# Design review: a nanobody against a bacterial zinc-binding protein

## The starting design and how it sits

The starting design is a nanobody (VHH) of 125 residues, modelled against a bacterial zinc-binding protein, possibly just one domain of it. All structures and binding effects here are computed, and none is measured.

Target: MNAPQKTDKSFPLVYSCSGCSSAAQTANKVAIVLDREHVAEMSCIAGVGGDVPKLVKVAKSGRPIIGIDGCALACVKNVLRRHGVEPAVWHELSQYEVEKIYGQDYDPENVAKVTAIVKESLSVLDC

Starting nanobody: QVQLQESGGGLVQAGGSLRLSCAASGRYAHFLSYGWFRQAPGKEREFVAAILVAIGTTKYVDSVKGRFTISRDNSKNTVYLEMNSLKPEDTAVYYCGATLYAGSDGDSIDYYSYWGQGTQVTVSS

Backbone model:
Amino acid sequence: MNAPQKTDKSFPLVYSCSGCSSAAQTANKVAIVLDREHVAEMSCIAGVGGDVPKLVKVAKSGRPIIGIDGCALACVKNVLRRHGVEPAVWHELSQYEVEKIYGQDYDPENVAKVTAIVKESLSVLDC
Amino acid sequence: QVQLQESGGGLVQAGGSLRLSCAASGRYAHFLSYGWFRQAPGKEREFVAAILVAIGTTKYVDSVKGRFTISRDNSKNTVYLEMNSLKPEDTAVYYCGATLYAGSDGDSIDYYSYWGQGTQVTVSS
């Protein structure tokens, strides 16, 4: 047996939007938390949006995708759809009363709330 | 495997009430949004009501506001549509849709990935 790298590819992928607002920063921090806790593998939405071949290939790998957008512009969802990819689970944080405030960092309370909601939604992926 | 099952349809006189149920079955059916849609004969399927499970936010088409109420029971993975003051124009097959998306497009048919088979509601004059 010789493929320990396959263990890393068994996680769902998570993509977050990357703007400077409090909502975008919340989305980004949640994705990092999921990755650090070994619940998902965070991948680079900017690379997919820029059509970087290796990162597009990861997005198109067939792994389940968790998409997290800070607002209704849905940049993550739209970037993935440019490549014919649909998130398996998708969260728009404005739906969870996470305010979009420019010039502010995330609120740790919102990060905890959203992380819990996202984790609960992942039980469908445990087929 | 996840299945949606509607129930509670039937025949009722104008002014009456019905309660529709949509039960999600299967292991860990944790949908983020549910919607009710309806299709009258010869017409396209139209939005009726939607709910975001996590915080209970609801949306309704104008023609049912004040008469219909969408609600949820998370312990049973069930969503309800309470229909009061029914009118003959409410006659349709009612469909429940569900999705693992939590966004603002709850009134769009394409937003939902899972559908039940529908339940007939007939309102006689």

Numbering is sequential along each chain and follows no antibody scheme.

CDR3 lies along a target strand, where the binder's Leu100 and Ala102 make backbone hydrogen bonds with Trp90 and Glu92. Between them, Tyr101 reaches the target loop at Glu86 and Pro87. CDR2 covers the target's Gln95, Tyr96, Glu97 and Ile117, while CDR1 meets His91 and the helix bearing Ser121 and Ser123.

Each mutant is built on and compared with the baseline, the best design so far.

## CDR1 and CDR3 against helix and strand

Following Y28R, predicted binding to the target is about the same. In CDR1, the binder's Tyr28 rests on the target's Ser123, whereas arginine lies against neighbouring Val124. The binder's Ala54 also loses contact with Tyr96. One helix contact seems about as good as the other, and the baseline keeps tyrosine.

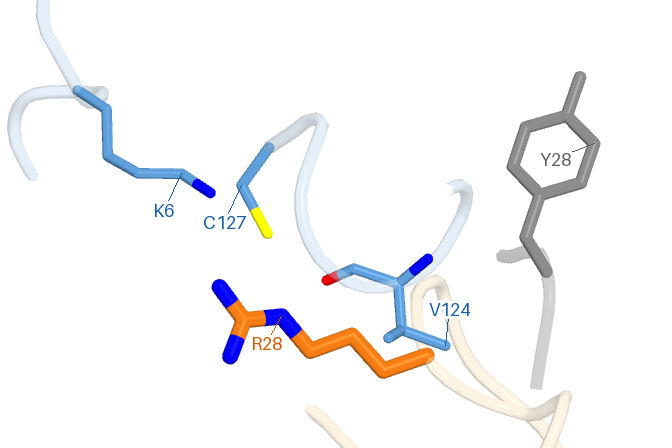
Y28R near the target's Lys6, Val124 and Cys127, with the old binder laid onto the new pose, the old side chain gray, the new one orange and target residues blue. Here and below, any dashes link polar atoms that lie close in one sampled model; some don't hold up in repeat predictions, and the text doesn't count them.

For G103N, the predicted outcome is a loss of affinity. Gly103 in CDR3 only grazes the target's Trp90, Glu92 and Gln95. Asparagine packs against Trp90, and the binder's Tyr101 picks up Lys77 and Val89, but the backbone of Ser104 loses its hydrogen bond to Glu92. The loop may need glycine's flexibility to make that bond.

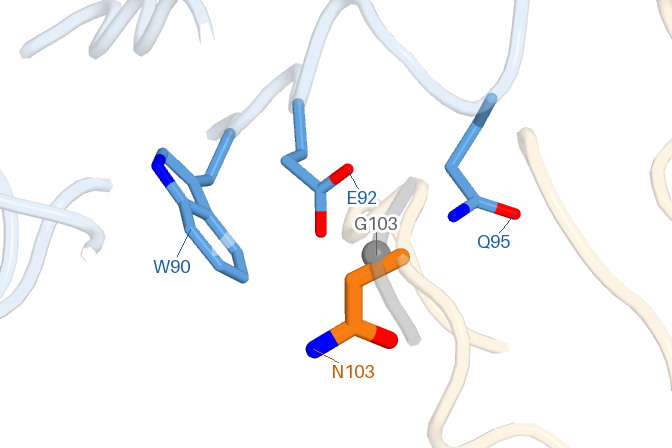
G103N beside the target's Trp90, Glu92 and Gln95.

The expected effect of L32A with L100E on affinity is severely detrimental. Leu32 in CDR1 packs against the target's His91 and Ser121, and Leu100 in CDR3 against Val89 and Val124. The mutant has no reliable pose. Shrinking one leucine and putting a charge among valines could each be costly, but this pair cannot separate the two effects.

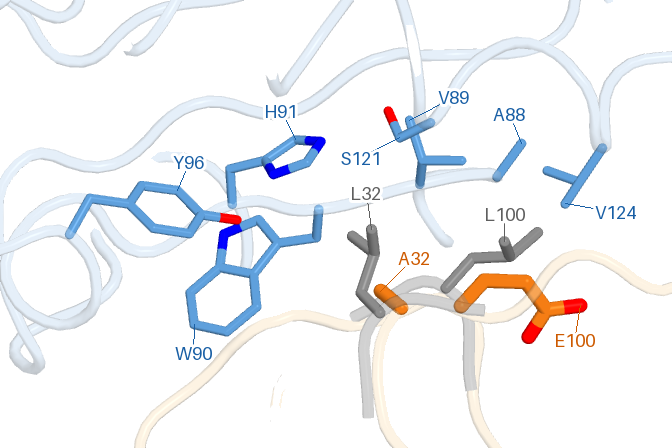
L32A and L100E with target residues including Val89, His91, Ser121 and Val124.

In a word, the prediction for H30K with Y101I is worse. In CDR1, Lys30 forms a salt bridge with the target's Glu120, where histidine only brushed Ser123 and Val124. Ile101 keeps tyrosine's contact with Trp90 but loses the packing on Pro87 and the hydrogen bonds to Glu86 and the Pro87 backbone. Those losses plausibly outweigh the salt bridge, though the swaps come together.

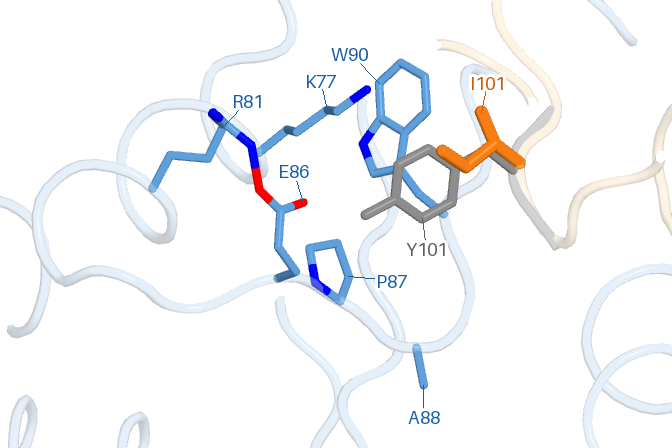
Y101I with target residues including Glu86, Pro87 and Trp90.

## Around the target's Gln95 and Tyr96

Following A102F, modelled binding is sharply reduced. The binder's Ala102 bonds to the strand backbone and packs against the target's Tyr96. Phenylalanine keeps all of this and adds His91 and Gln95, yet CDR2 suffers: Leu52 loses Tyr96, and Ala54 loses Tyr96 and Ile117. The ring appears to gain its contacts by crowding out the neighbouring loop.

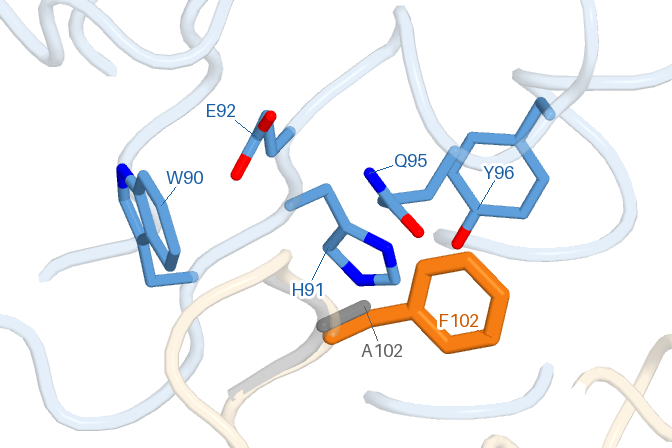
A102F among the target's Trp90, His91, Glu92, Gln95 and Tyr96.

For A102K, the predicted outcome is a large loss of affinity. No dependable pose emerges, so the new contacts cannot be read. A long, charged side chain probably fits poorly where alanine's methyl group sits between the strand and the target's Tyr96.

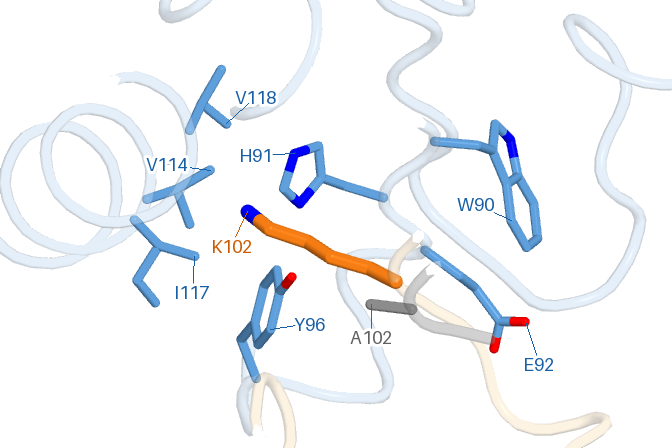
A102K laid onto the earlier design's pose, near target residues including His91, Tyr96 and Ile117.

The expected effect of L52F with S104Y on affinity is detrimental. Leu52 in CDR2 packs against the target's Gln95 and Tyr96, while phenylalanine hardly reaches Gln95. Tyr104 packs against Gln95 but gives up the backbone hydrogen bond that serine made to Glu92. The binder's Ala102 also loses Tyr96. Two added rings may overfill this corner, though neither can be blamed alone.

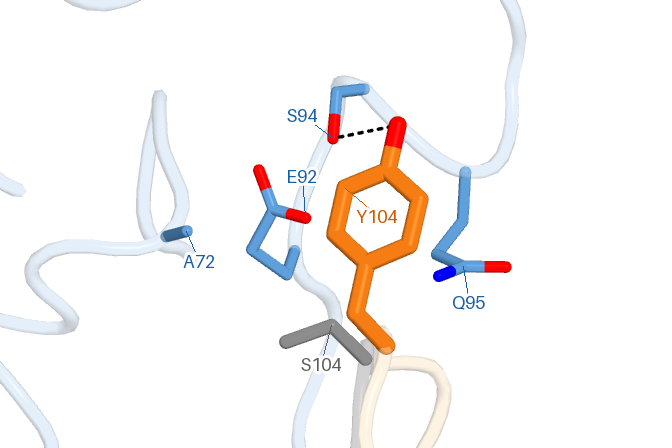
S104Y beside the target's Ala72, Glu92, Ser94 and Gln95.

## The CDR1 edge and the binder's Tyr111

Summed up, A29S with H30K is predicted to be neutral. Position 29 makes no lasting target contact as either alanine or serine. Lys30 again forms a salt bridge with the target's Glu120 and also packs against it. Exposed salt bridges often yield little because water competes for both charges. The result also points to Y101I as the likelier cause of the earlier loss. The starting design remains the baseline.

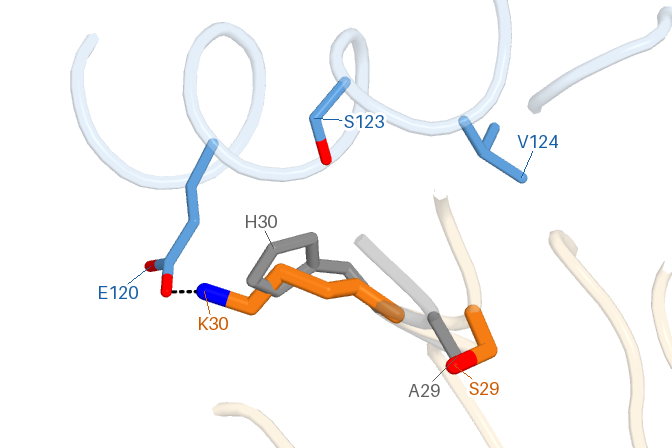
A29S and H30K near the target's Glu120, Ser123 and Val124.

Following Y28R with Y111F, predicted binding is enhanced. Arg28 leaves the target's Ser123 and lightly touches Val124 and Cys127. In CDR3, Tyr111 has no stable target contact, whereas phenylalanine just reaches Trp90. The binder's Tyr101 gains Lys77 and Val89, and Ala54 loses Tyr96.

Since Y28R alone changes little, Y111F probably matters, either by itself or together with the arginine. Removing the hydroxyl may help CDR3 settle near Trp90, but these light contacts do not fully explain the gain. Both swaps enter the baseline.

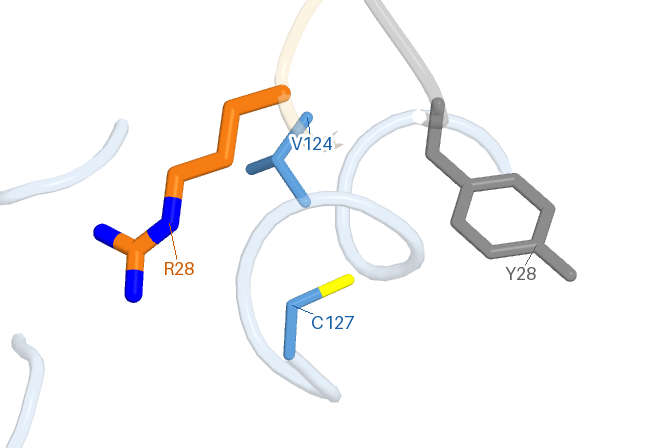
Y28R near the target's Val124 and Cys127, with the old binder laid onto the new pose.

## CDR3 from Tyr101 to Ser104

For Y101N with S104F, the predicted outcome is a steep loss of affinity. In the baseline, Tyr101 packs against the target's Lys77, Pro87, Val89 and Trp90 and hydrogen-bonds to Glu86 and the Pro87 backbone. Ser104 holds Glu92 through both backbone and side chain. With both replaced, the pose becomes uncertain, perhaps because CDR3 is loosened at each end of the strand.

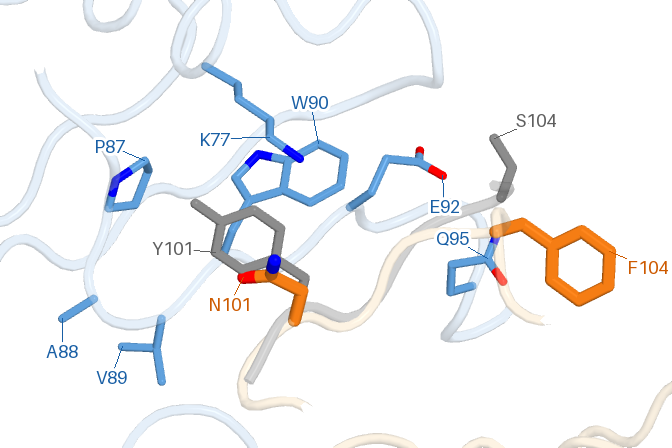
Y101N and S104F with target residues including Pro87, Trp90, Glu92 and Gln95.

The expected effect of Y101N alone on affinity is detrimental. Asparagine retains only the packing against the target's Trp90. Although polar, it seems too short to reach Glu86 and Pro87, much like isoleucine. Tyrosine offers a broad ring with a hydrogen-bonding group at its far end. The loss is smaller than with the pair, suggesting that S104F adds harm of its own there.

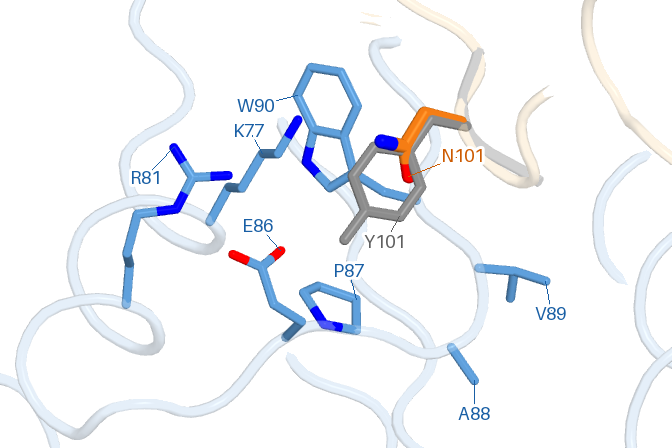
Y101N with target residues including Lys77, Glu86, Pro87 and Trp90.

The one-word forecast for A102T is worse. Threonine preserves alanine's strand pairing and Tyr96 contact, adds packing on the target's Gln95, and hydrogen-bonds to Tyr96 and the Glu92 backbone. The binder's Arg28 also gains a salt bridge with Asp126, while Ser104 loses its side-chain bond to Glu92. The added contacts would suggest a gain, so they do not explain the result. Taken with phenylalanine and lysine, it implies that even modest extra bulk strains this site.

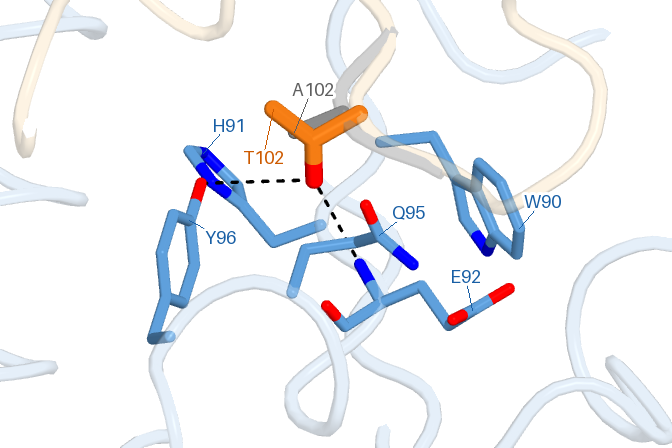
A102T among the target's Trp90, His91, Glu92, Gln95 and Tyr96.

## The binder's interface leucines

Following L32K, modelled binding is greatly reduced. Leu32 in CDR1 packs against the target's Ser121, and with lysine there is no trustworthy pose. The leucine probably fills a sheltered spot between helix and strand, where a charge would be costly to bury. A need for nonpolar bulk here would also fit the mutant carrying L32A.

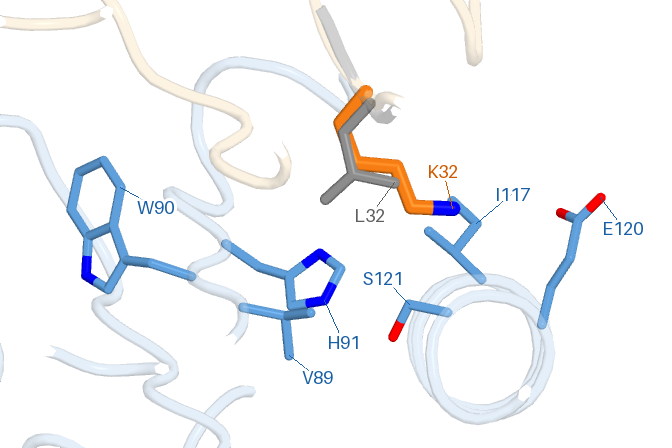
L32K near target residues including His91, Ile117, Glu120 and Ser121.

For L100Y, the predicted outcome is a gain of affinity. In this baseline, Leu100 packs against the target's Val124 and pairs with the Trp90 backbone. Tyrosine keeps both and also covers Val89, while the binder's Arg28 gains a hydrogen bond to the Val124 backbone. The ring seems to span the two valines better, giving them a nonpolar face that glutamate could not. L100Y joins the baseline.

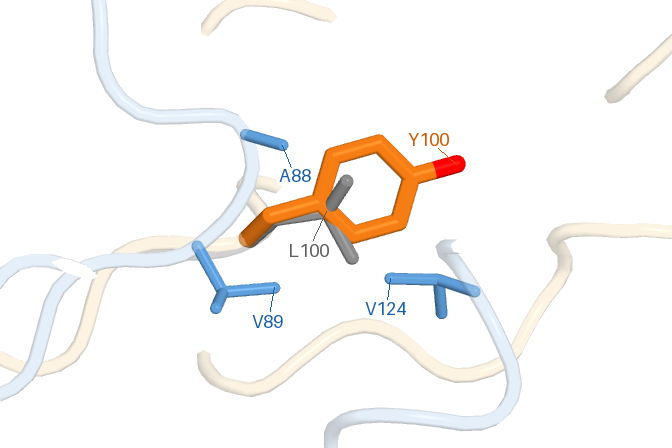
L100Y beside the target's Ala88, Val89 and Val124.

The expected effect of L52G on affinity is beneficial. Leucine's packing against the target's Gln95 and Tyr96 disappears, and glycine makes no consistent contact of its own. Elsewhere in CDR2, however, Ala54 regains Tyr96 and Thr57 forms a hydrogen bond to the Gln95 backbone. Removing the side chain probably lets the loop sit closer, which fits the poorer showing of the mutant carrying L52F. L52G is carried forward.

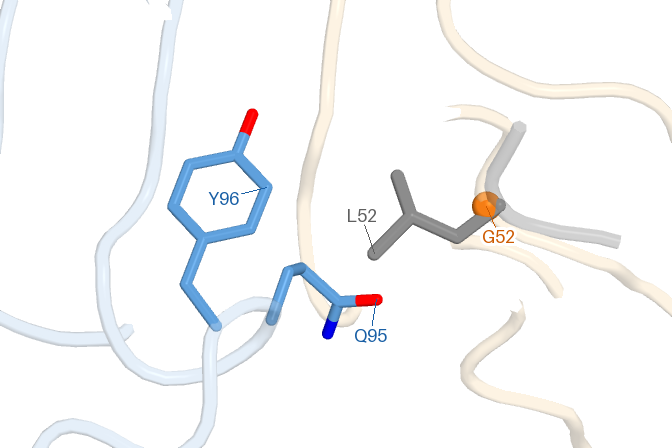
L52G beside the target's Gln95 and Tyr96.

## The resulting complex

The best design overall carries Y28R, L52G, L100Y and Y111F. It is predicted to bind far better than the starting design, and its interface is modelled with confidence.

Final nanobody: QVQLQESGGGLVQAGGSLRLSCAASGRRAHFLSYGWFRQAPGKEREFVAAIGVAIGTTKYVDSVKGRFTISRDNSKNTVYLEMNSLKPEDTAVYYCGATYYAGSDGDSIDFYSYWGQGTQVTVSS

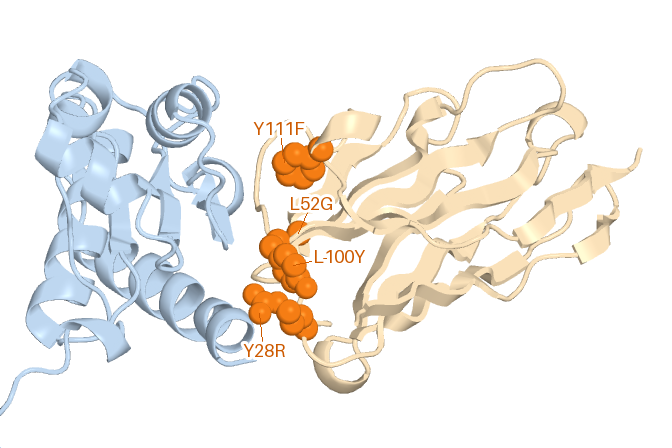
The whole final complex, with the target pale blue, the binder pale orange and side chains that differ from the start shown as orange spheres.

## What the target wants from a binder

The predictions favor a CDR3 that pairs with the target's strand at Trp90 and Glu92. Binder position 100 does best with an uncharged ring across Val89 and Val124, and position 101 with a tyrosine reaching Glu86 and Pro87. Small residues are preferred next: alanine at 102, glycine at 103 and serine at 104, which holds Glu92.

In CDR2, glycine at 52 is favored, apparently letting Ala54, Ile55 and Thr57 settle on the target's Gln95, Tyr96, Glu97 and Ile117. In CDR1, the models favor keeping leucine at 32 against Ser121. Positions 28 to 30 look more tolerant, with Arg28 part of a predicted gain when paired with Phe111.

The predictions argue against charge at 32 or 102, and probably at 100, against shortening Tyr101, and against added bulk from 102 to 104. Around this target's Gln95 and Tyr96, they favor leaving the binder's loops room to fit over adding side-chain contacts.